The target is a glyoxalase/fosfomycin resistance/dioxygenase domain-containing protein from Bacillales.

Target sequence: MSKFNLNTRVASIFIHVQDMDRAVHWYAELFGVPITTQSFEKIYSMKFDNLILLFDAHGSDTFHPSERPLFDIPTDNIDQVVTLLNEKNIDIIGEVERFEDISFLTIKDSEGNLFMVVQE

Starting minibinder: GESSVARRAIRALRSAYESQGGELSEEEFVSVVRRAAEKAGEFSVEELRQALKLAYRILFLALFFMPPESPSAEELRSGIRSLREALEEKLRQ

Here is the predicted structure of the unmutated complex.
Amino acid sequence: MSKFNLNTRVASIFIHVQDMDRAVHWYAELFGVPITTQSFEKIYSMKFDNLILLFDAHGSDTFHPSERPLFDIPTDNIDQVVTLLNEKNIDIIGEVERFEDISFLTIKDSEGNLFMVVQE
Amino acid sequence: GESSVARRAIRALRSAYESQGGELSEEEFVSVVRRAAEKAGEFSVEELRQALKLAYRILFLALFFMPPESPSAEELRSGIRSLREALEEKLRQ
């Protein structure tokens, strides 16, 4: 029996956005990722270390941000993240949770989507 | 050692976290932290630390499927706050 020839690696995660230019600049600034074109279409791929964040602006007139976190991002220093978020006036939704073996927070992106930052 | 009240509360917290709430209704899942907090006066410092580790893990799991500012998330945070206050009080003694 042949195997399915599937790799156990996610190539990209699709993120629906309302305003492509706003979203790409927001993410590029926050993560320090270079922007590879000066004009954006309805699809933009942003390379992260292990996968691509693929922004999709199709149907922006009916856009609704996710009610759940889309993913989480690890950090070695959540306090530095909080400092950066405050400097950039980026919303932390709920509270910054801090305890001895886990700390985490939820961020709202420029489009209203949510993701978490986790320190373990 | 641990009291039987603390052992049962920590077991309930651990079960809720490890099962990802699968056997519990949402109300039961969310209330497990509050119930532990209600009994926090009977916990040692180490038992409170264990309960808090589990309670924060429960909140982390919950935030994958409920809004961070929802009533359920607020109830979890309230129970955590009570456990933290109990720990802080015992450390002052």
């Amino acid at each position: 029996m042949s195997k399915f020839n599937l790799n156990t690696r996610v190539a990209s995660i699709f993120i629906h956005v309302q305003d492509m230019d706003r979203a790409v600049h927001w993410y590029a600034e926050l993560f320090g990722v270079p922007i590879t074109t000066q004009s954006f279409e309805k699809i933009y791929s942003m390379k992260f270390d292990n996968l691509i964040l693929l922004f999709d602006a199709h149907g922006s007139d009916t856009f609704h941000p996710s009610e759940r976190p889309l993913f989480d991002i690890p950090t070695d220093n959540i306090d530095q993240v909080v400092t950066l978020l405050n400097e950039k006036n980026i919303d932390i939704i709920g509270e910054v949770e801090r305890f001895e073996d886990i700390s985490f927070l939820t961020i709202k992106d420029s489009e209203g989507n949510l993701f978490m930052v986790v320190q373990e | 050692g641990e009291s039987s009240v603390a052992r049962r509360a920590i077991r309930a917290l651990r079960s809720a976290y490890e099962s990802q709430g699968g056997e519990l209704s949402e109300e039961e899942f969310v209330s497990v932290v509050r119930r532990a907090a209600e009994k926090a006066g009977e916990f040692s410092v180490e038992e409170l630390r264990q309960a808090l580790k589990l309670a924060y893990r429960i909140l982390f799991l919950a935030l994958f499927f409920m809004p961070p500012e929802s009533p359920s998330a607020e109830e979890l945070r309230s129970g955590i706050r009570s456990l933290r206050e109990a720990l802080e009080e015992k450390l002052r003694q």

Every structure and outcome here is a computed prediction, and no affinity has been measured.

What happens with Y56->F, in the binder's third helix?

The swap is a predicted loss, so the starting design remains the baseline. Phenylalanine lies against the target's E97, R98, F99 and F104, just as tyrosine does. Nearby, however, binder R57 loses its salt bridge to target E120, and binder F60 loses touch with target I102. The hydroxyl may help the helix settle, though the ring's own contacts do not show how.

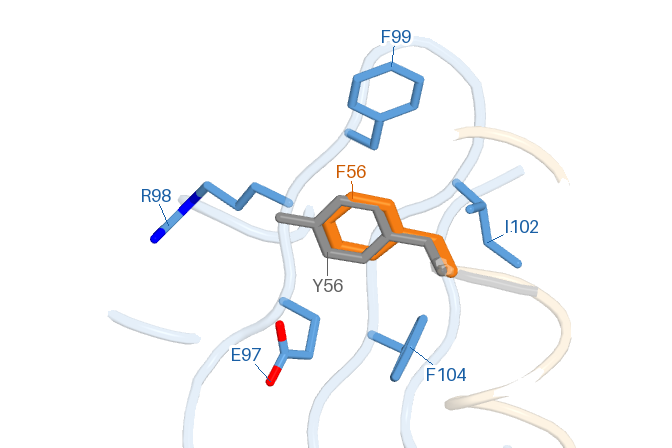
Y56->F beside target E97, R98, F99, I102 and F104, with the old side chain in gray, the new one in orange and the target's residues in blue. The close-ups each come from a single predicted structure, whose polar contacts are dashed; the text follows the consensus of the predictions, so the two can differ.

How does F64->W/R81->N, in the third and fourth helices, compare?

This variant brings a predicted gain and becomes the baseline, with both swaps carried forward. F64 touches only the target's M116, whereas the larger tryptophan also reaches P69, F71 and D72. Binder R81 only grazes target E95, and N81 has no lasting contact, while binder R84 gives up a hydrogen bond to the target's R98 backbone. The wider reach of tryptophan is the likelier cause, but this variant alone cannot separate the swaps.

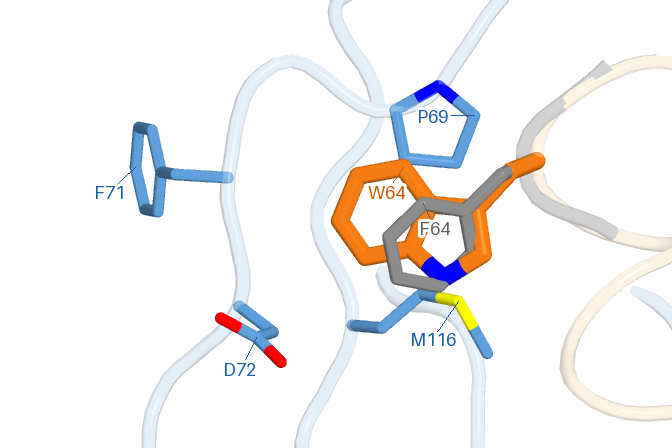
F64->W with target P69, F71, D72 and M116.

What does L63->I do in the third helix?

It causes a large predicted loss. Isoleucine keeps leucine's contacts with target F104 and M116 and adds P69, but the surroundings shift. Among other changes, binder F65 gains a backbone hydrogen bond to target R68, while the binder's K53, P68 and R77 lose contact with target D101, T106 and E95, respectively. Isoleucine branches closer to the backbone than leucine, which may alter how the helix sits on the target.

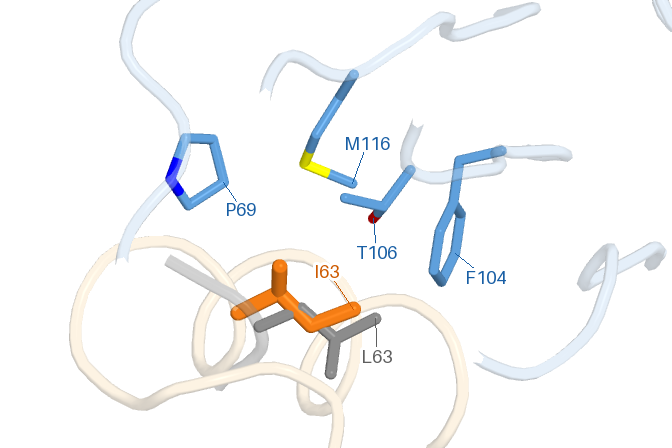
L63->I with target P69, F104, T106 and M116.

What comes of W64->P/P68->S?

The predicted loss is large, and the binder can no longer be placed reliably on the target. In the baseline, W64 covers target P69, F71, D72 and M116, and P68, in the loop after the third helix, rests on target I93 and T106. Proline removes the broad ring and tends to disrupt helices, while serine makes the loop more flexible. Either swap could be responsible.

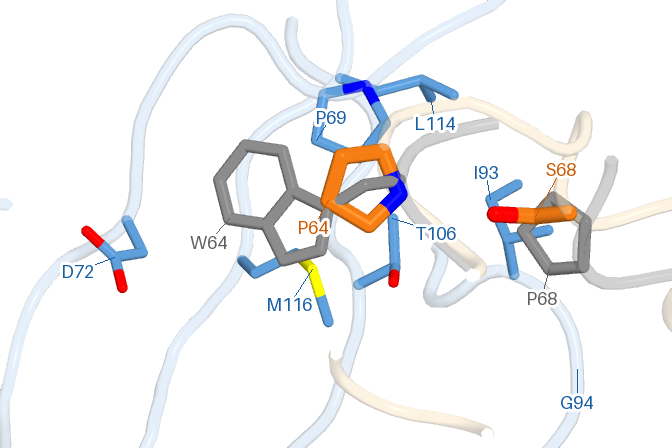
W64->P/P68->S with target P69, D72, I93, G94, T106, L114 and M116.

How does the design respond to R57->Y, in the third helix?

The result is a large predicted loss. Arginine forms salt bridges with the target's D101 and E120, donates a hydrogen bond to the D101 backbone and leans on I102. Tyrosine retains only the I102 contact. This acidic part of the target appears to need a positive partner, a role that a neutral ring cannot fill.

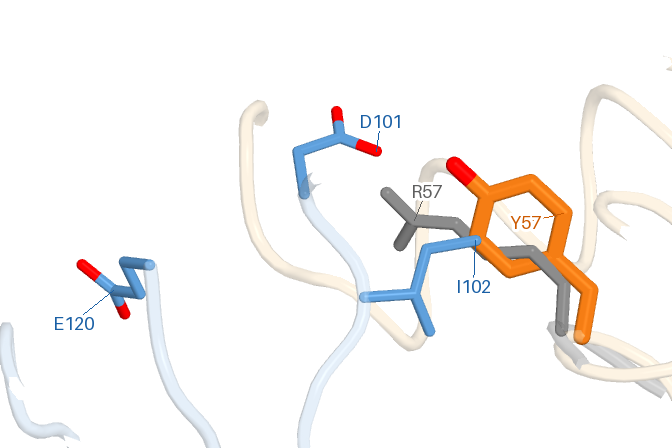
R57->Y with target D101, I102 and E120.

What is the effect of W64->F on its own?

Restoring phenylalanine gives a predicted loss. The smaller ring touches target P69 and M116 but falls short of F71 and D72. Binder R57 also loses its bonds to target E120 and the D101 backbone, and binder F60 slips off target I102. Because N81 stays in place, this comparison isolates position 64 and supports crediting tryptophan in the earlier gain.

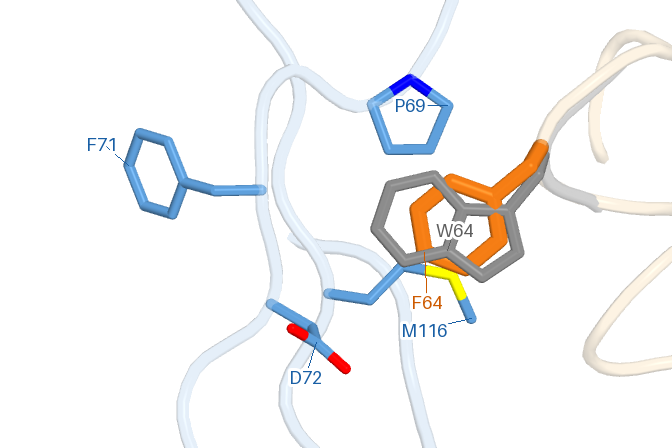
W64->F with target P69, F71, D72 and M116.

What about R57->D?

A large predicted loss follows, with no dependable model of the complex. The swap replaces the arginine that bridges target D101 and E120 with a short, negative side chain, which would be expected to repel both. Together with the tyrosine variant, this suggests that position 57 depends on positive charge and enough length to deliver it.

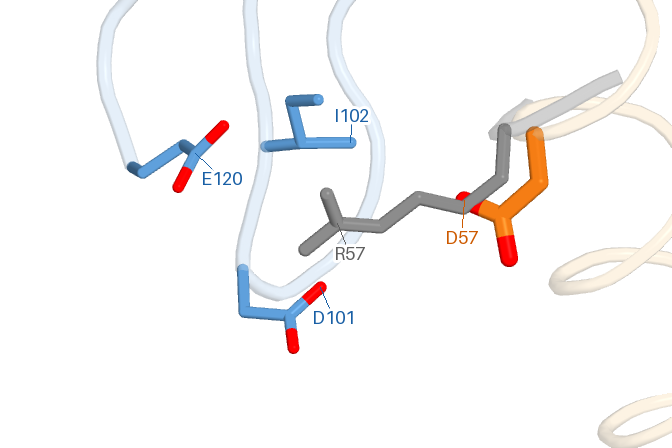
R57->D with target D101, I102 and E120.

Where does W64->Y leave the design?

It registers as a predicted loss. Tyrosine keeps tryptophan's contacts with target P69 and M116, and it makes hydrogen bonds to the backbone of F71 and D72 and to the D72 side chain. But it lacks tryptophan's packing against F71 and D72, and binder R57 loses target I102, E120 and its bond to the D101 backbone. New hydrogen bonds seem not to compensate for a smaller ring and a disturbed arginine.

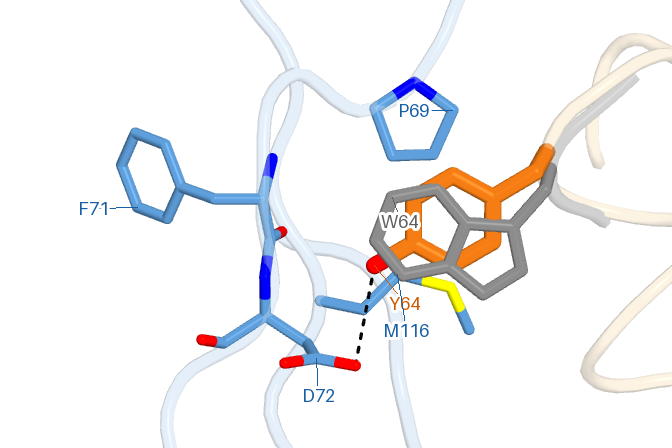
W64->Y with target P69, F71, D72 and M116.

How does L52->G/K53->E fare in the third helix?

This pair produces a large predicted loss and leaves the binder's position uncertain. In the baseline both residues lie against target F99, and K53 also touches D101 and forms a salt bridge with E100. Glycine removes a hydrophobic side chain and favors helices poorly, while glutamate brings negative charge to an acidic target loop. Both are plausible causes, and their shares are unknown.

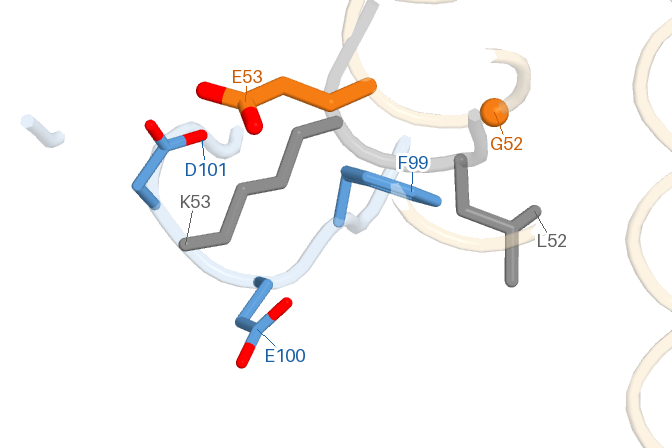
L52->G/K53->E with target F99, E100 and D101.

What follows from L59->A, in the same helix?

The outcome is a large predicted loss, and no trustworthy arrangement of the two proteins emerges. Leucine rests on E97 and F104, in the target's strands. Alanine suits a helix well, so the likely problem is the missing hydrophobic bulk, as a methyl group is too short to cover that surface.

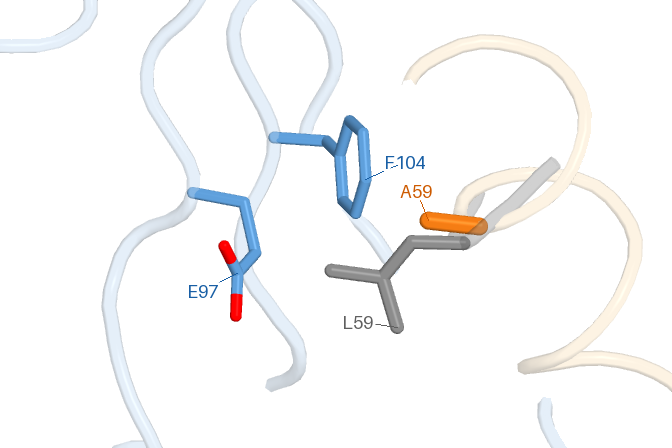
L59->A with target E97 and F104.

And what does R49->S/L59->A give?

It also gives a large predicted loss, again without a reliable placement. Besides shortening the leucine that meets target E97 and F104, it removes the arginine in the third helix that pairs with target E100. Since L59->A does this much damage by itself, the variant says little about R49.

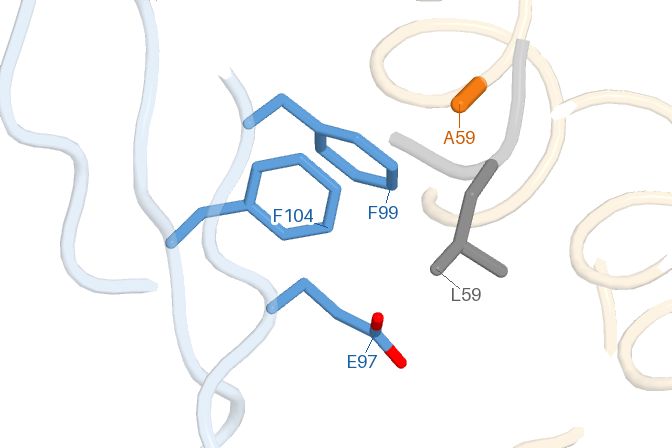
L59->A with target E97, F99 and F104.

What happens when K53->Y is tried?

The single swap is a large predicted loss, and the model cannot settle on a bound position. Lysine offers a flexible hydrocarbon stem to target F99 and a positive tip to E100, with D101 alongside. Tyrosine could in principle pack against F99, but it is stiffer and cannot form the salt bridge. Charge, shape or both probably matter here.

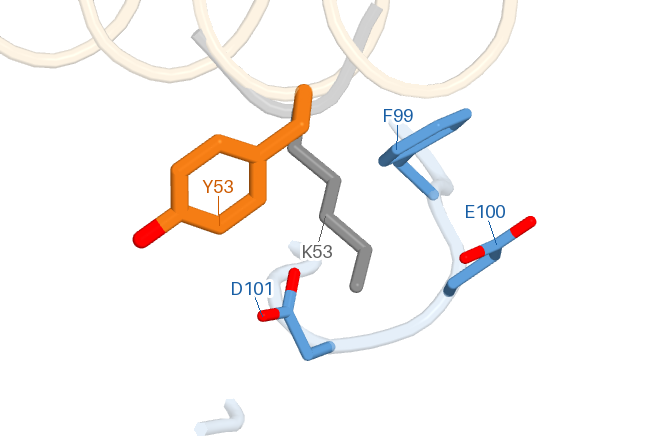
K53->Y with target F99, E100 and D101.

How does F60->Y, in the third helix, turn out?

It yields a predicted gain, and the variant becomes the baseline, carrying Y60 along with W64 and N81. The ring keeps phenylalanine's packing against target I102, F104, M116 and V118, and the new hydroxyl makes a hydrogen bond to D72. Binder K53 also packs against target E100. Unlike tyrosine at position 64, this one adds a polar bond without surrendering any packing, which probably explains the benefit.

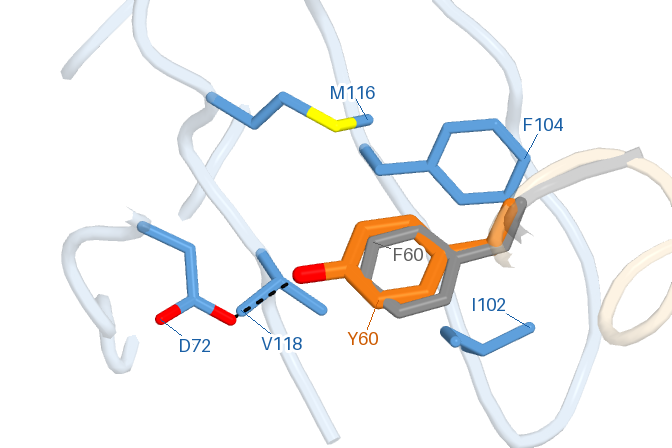
F60->Y with target D72, I102, F104, M116 and V118.

What is the outcome of K53->I/E69->W?

Together they bring a large predicted loss. Isoleucine still touches target F99 but loses lysine's contacts with E100 and D101, including the salt bridge. In the binder's loop, position 69 leaves target I93 for E67 and L114. Binder P68 and R77 also lose target T106 and E95, respectively. The missing positive charge fits the other variants at position 53, although the loop swap may contribute too.

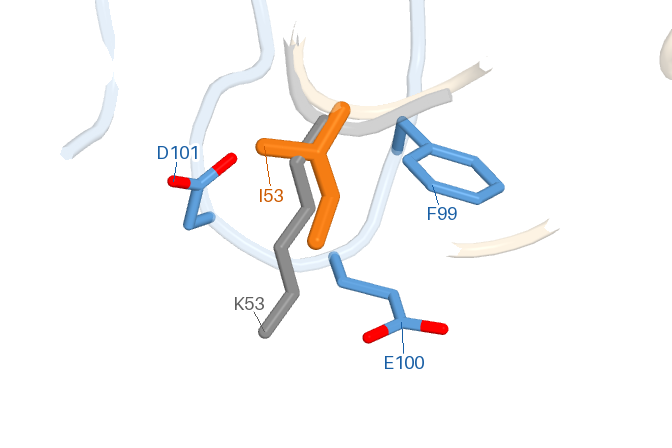
K53->I with target F99, E100 and D101.

How does L52->I/W64->M measure up?

The predicted loss is large. Isoleucine meets target F99 as leucine does, but methionine only brushes target R68 and P69, abandoning tryptophan's hold on F71, D72 and M116. In the fourth helix, R77 gains packing against target E97 and R84 bonds to the target's R98 backbone, without making up the difference. The contacts point to position 64, but a cost from L52->I cannot be excluded.

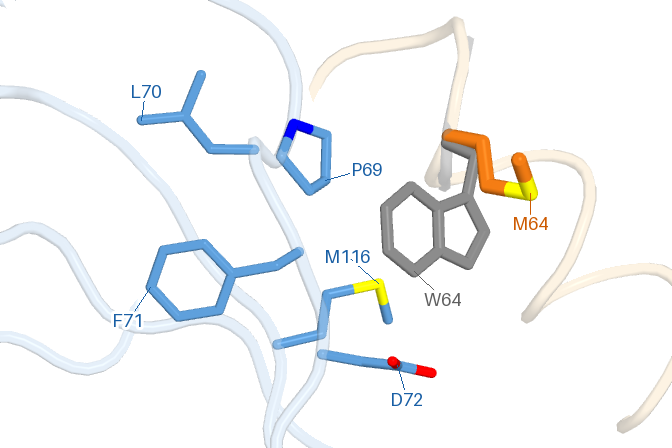
W64->M with target P69, L70, F71, D72 and M116.

What does R49->S/P68->S do?

This combination ends in a large predicted loss. S49 merely skims target F99 and E100, where arginine makes a salt bridge to E100. In the loop, S68 keeps proline's contact with target I93 but loses T106. Contacts thin out at both ends of the binding stretch, and neither swap is tested alone, so the cost cannot be divided between them.

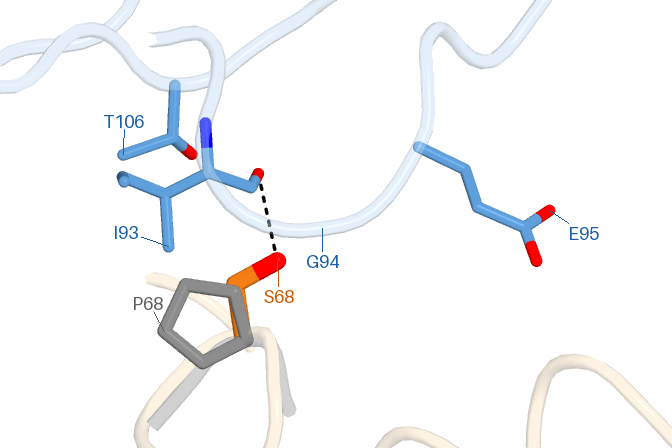
P68->S with target I93, G94, E95 and T106.

What is the result of Y60->D?

It is a large predicted loss, with no convincing bound structure. Tyrosine covers target I102, F104, M116 and V118 and bonds to D72. Aspartate removes the ring and would put a negative charge against that hydrophobic patch, close to the acidic D72. Polarity at this position seems useful when it comes at the tip of an aromatic ring.

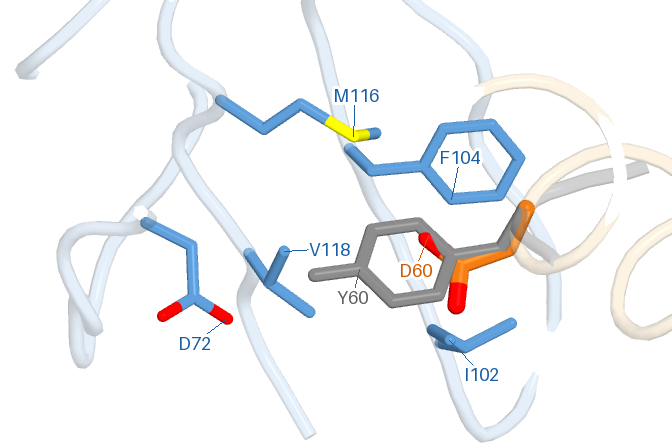
Y60->D with target D72, I102, F104, M116 and V118.

Which design comes out best overall?

It is the baseline carrying F60->Y/F64->W/R81->N, a predicted gain over the start with a confidently modelled interface.

Final minibinder: GESSVARRAIRALRSAYESQGGELSEEEFVSVVRRAAEKAGEFSVEELRQALKLAYRILYLALWFMPPESPSAEELRSGINSLREALEEKLRQ

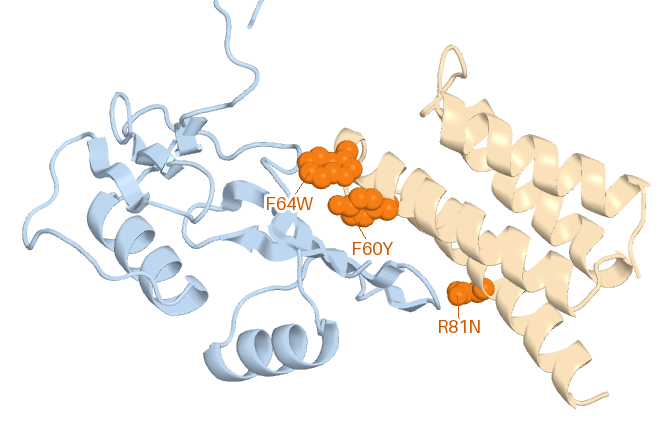
The final complex, with the target in pale blue, the binder in pale orange and the side chains that differ from the start as orange spheres.

What does this target want from a binder?

The predictions favor one main helix, here the third, that lays large nonpolar side chains across the target's strands. The binder does best with leucine at 59 against target E97 and F104, and leucine at 63 against F104 and M116. Tyrosine is preferred at 56, beside target F99, and at 60, where it covers the hydrophobic patch and bonds to D72. Position 64 favors tryptophan, which spans target P69, F71, D72 and M116.

Next to this core, the predictions favor long, positive side chains: binder R57 for target D101 and E120, and binder K53 for target E100. The binder's R49, L52, P68 and E69 also make contacts and seem worth keeping, though they are changed only in pairs. R77 supports the interface from the fourth helix, against target E95 and E97, but is untested, and N81 has no demonstrated benefit.

The swaps to avoid, by these predictions, are those that remove or reverse the positive charges facing the acidic loop, shrink the core side chains, put isoleucine at 63 or bring an acid onto the hydrophobic patch. An added hydrogen bond is favored where the existing packing and salt bridges survive.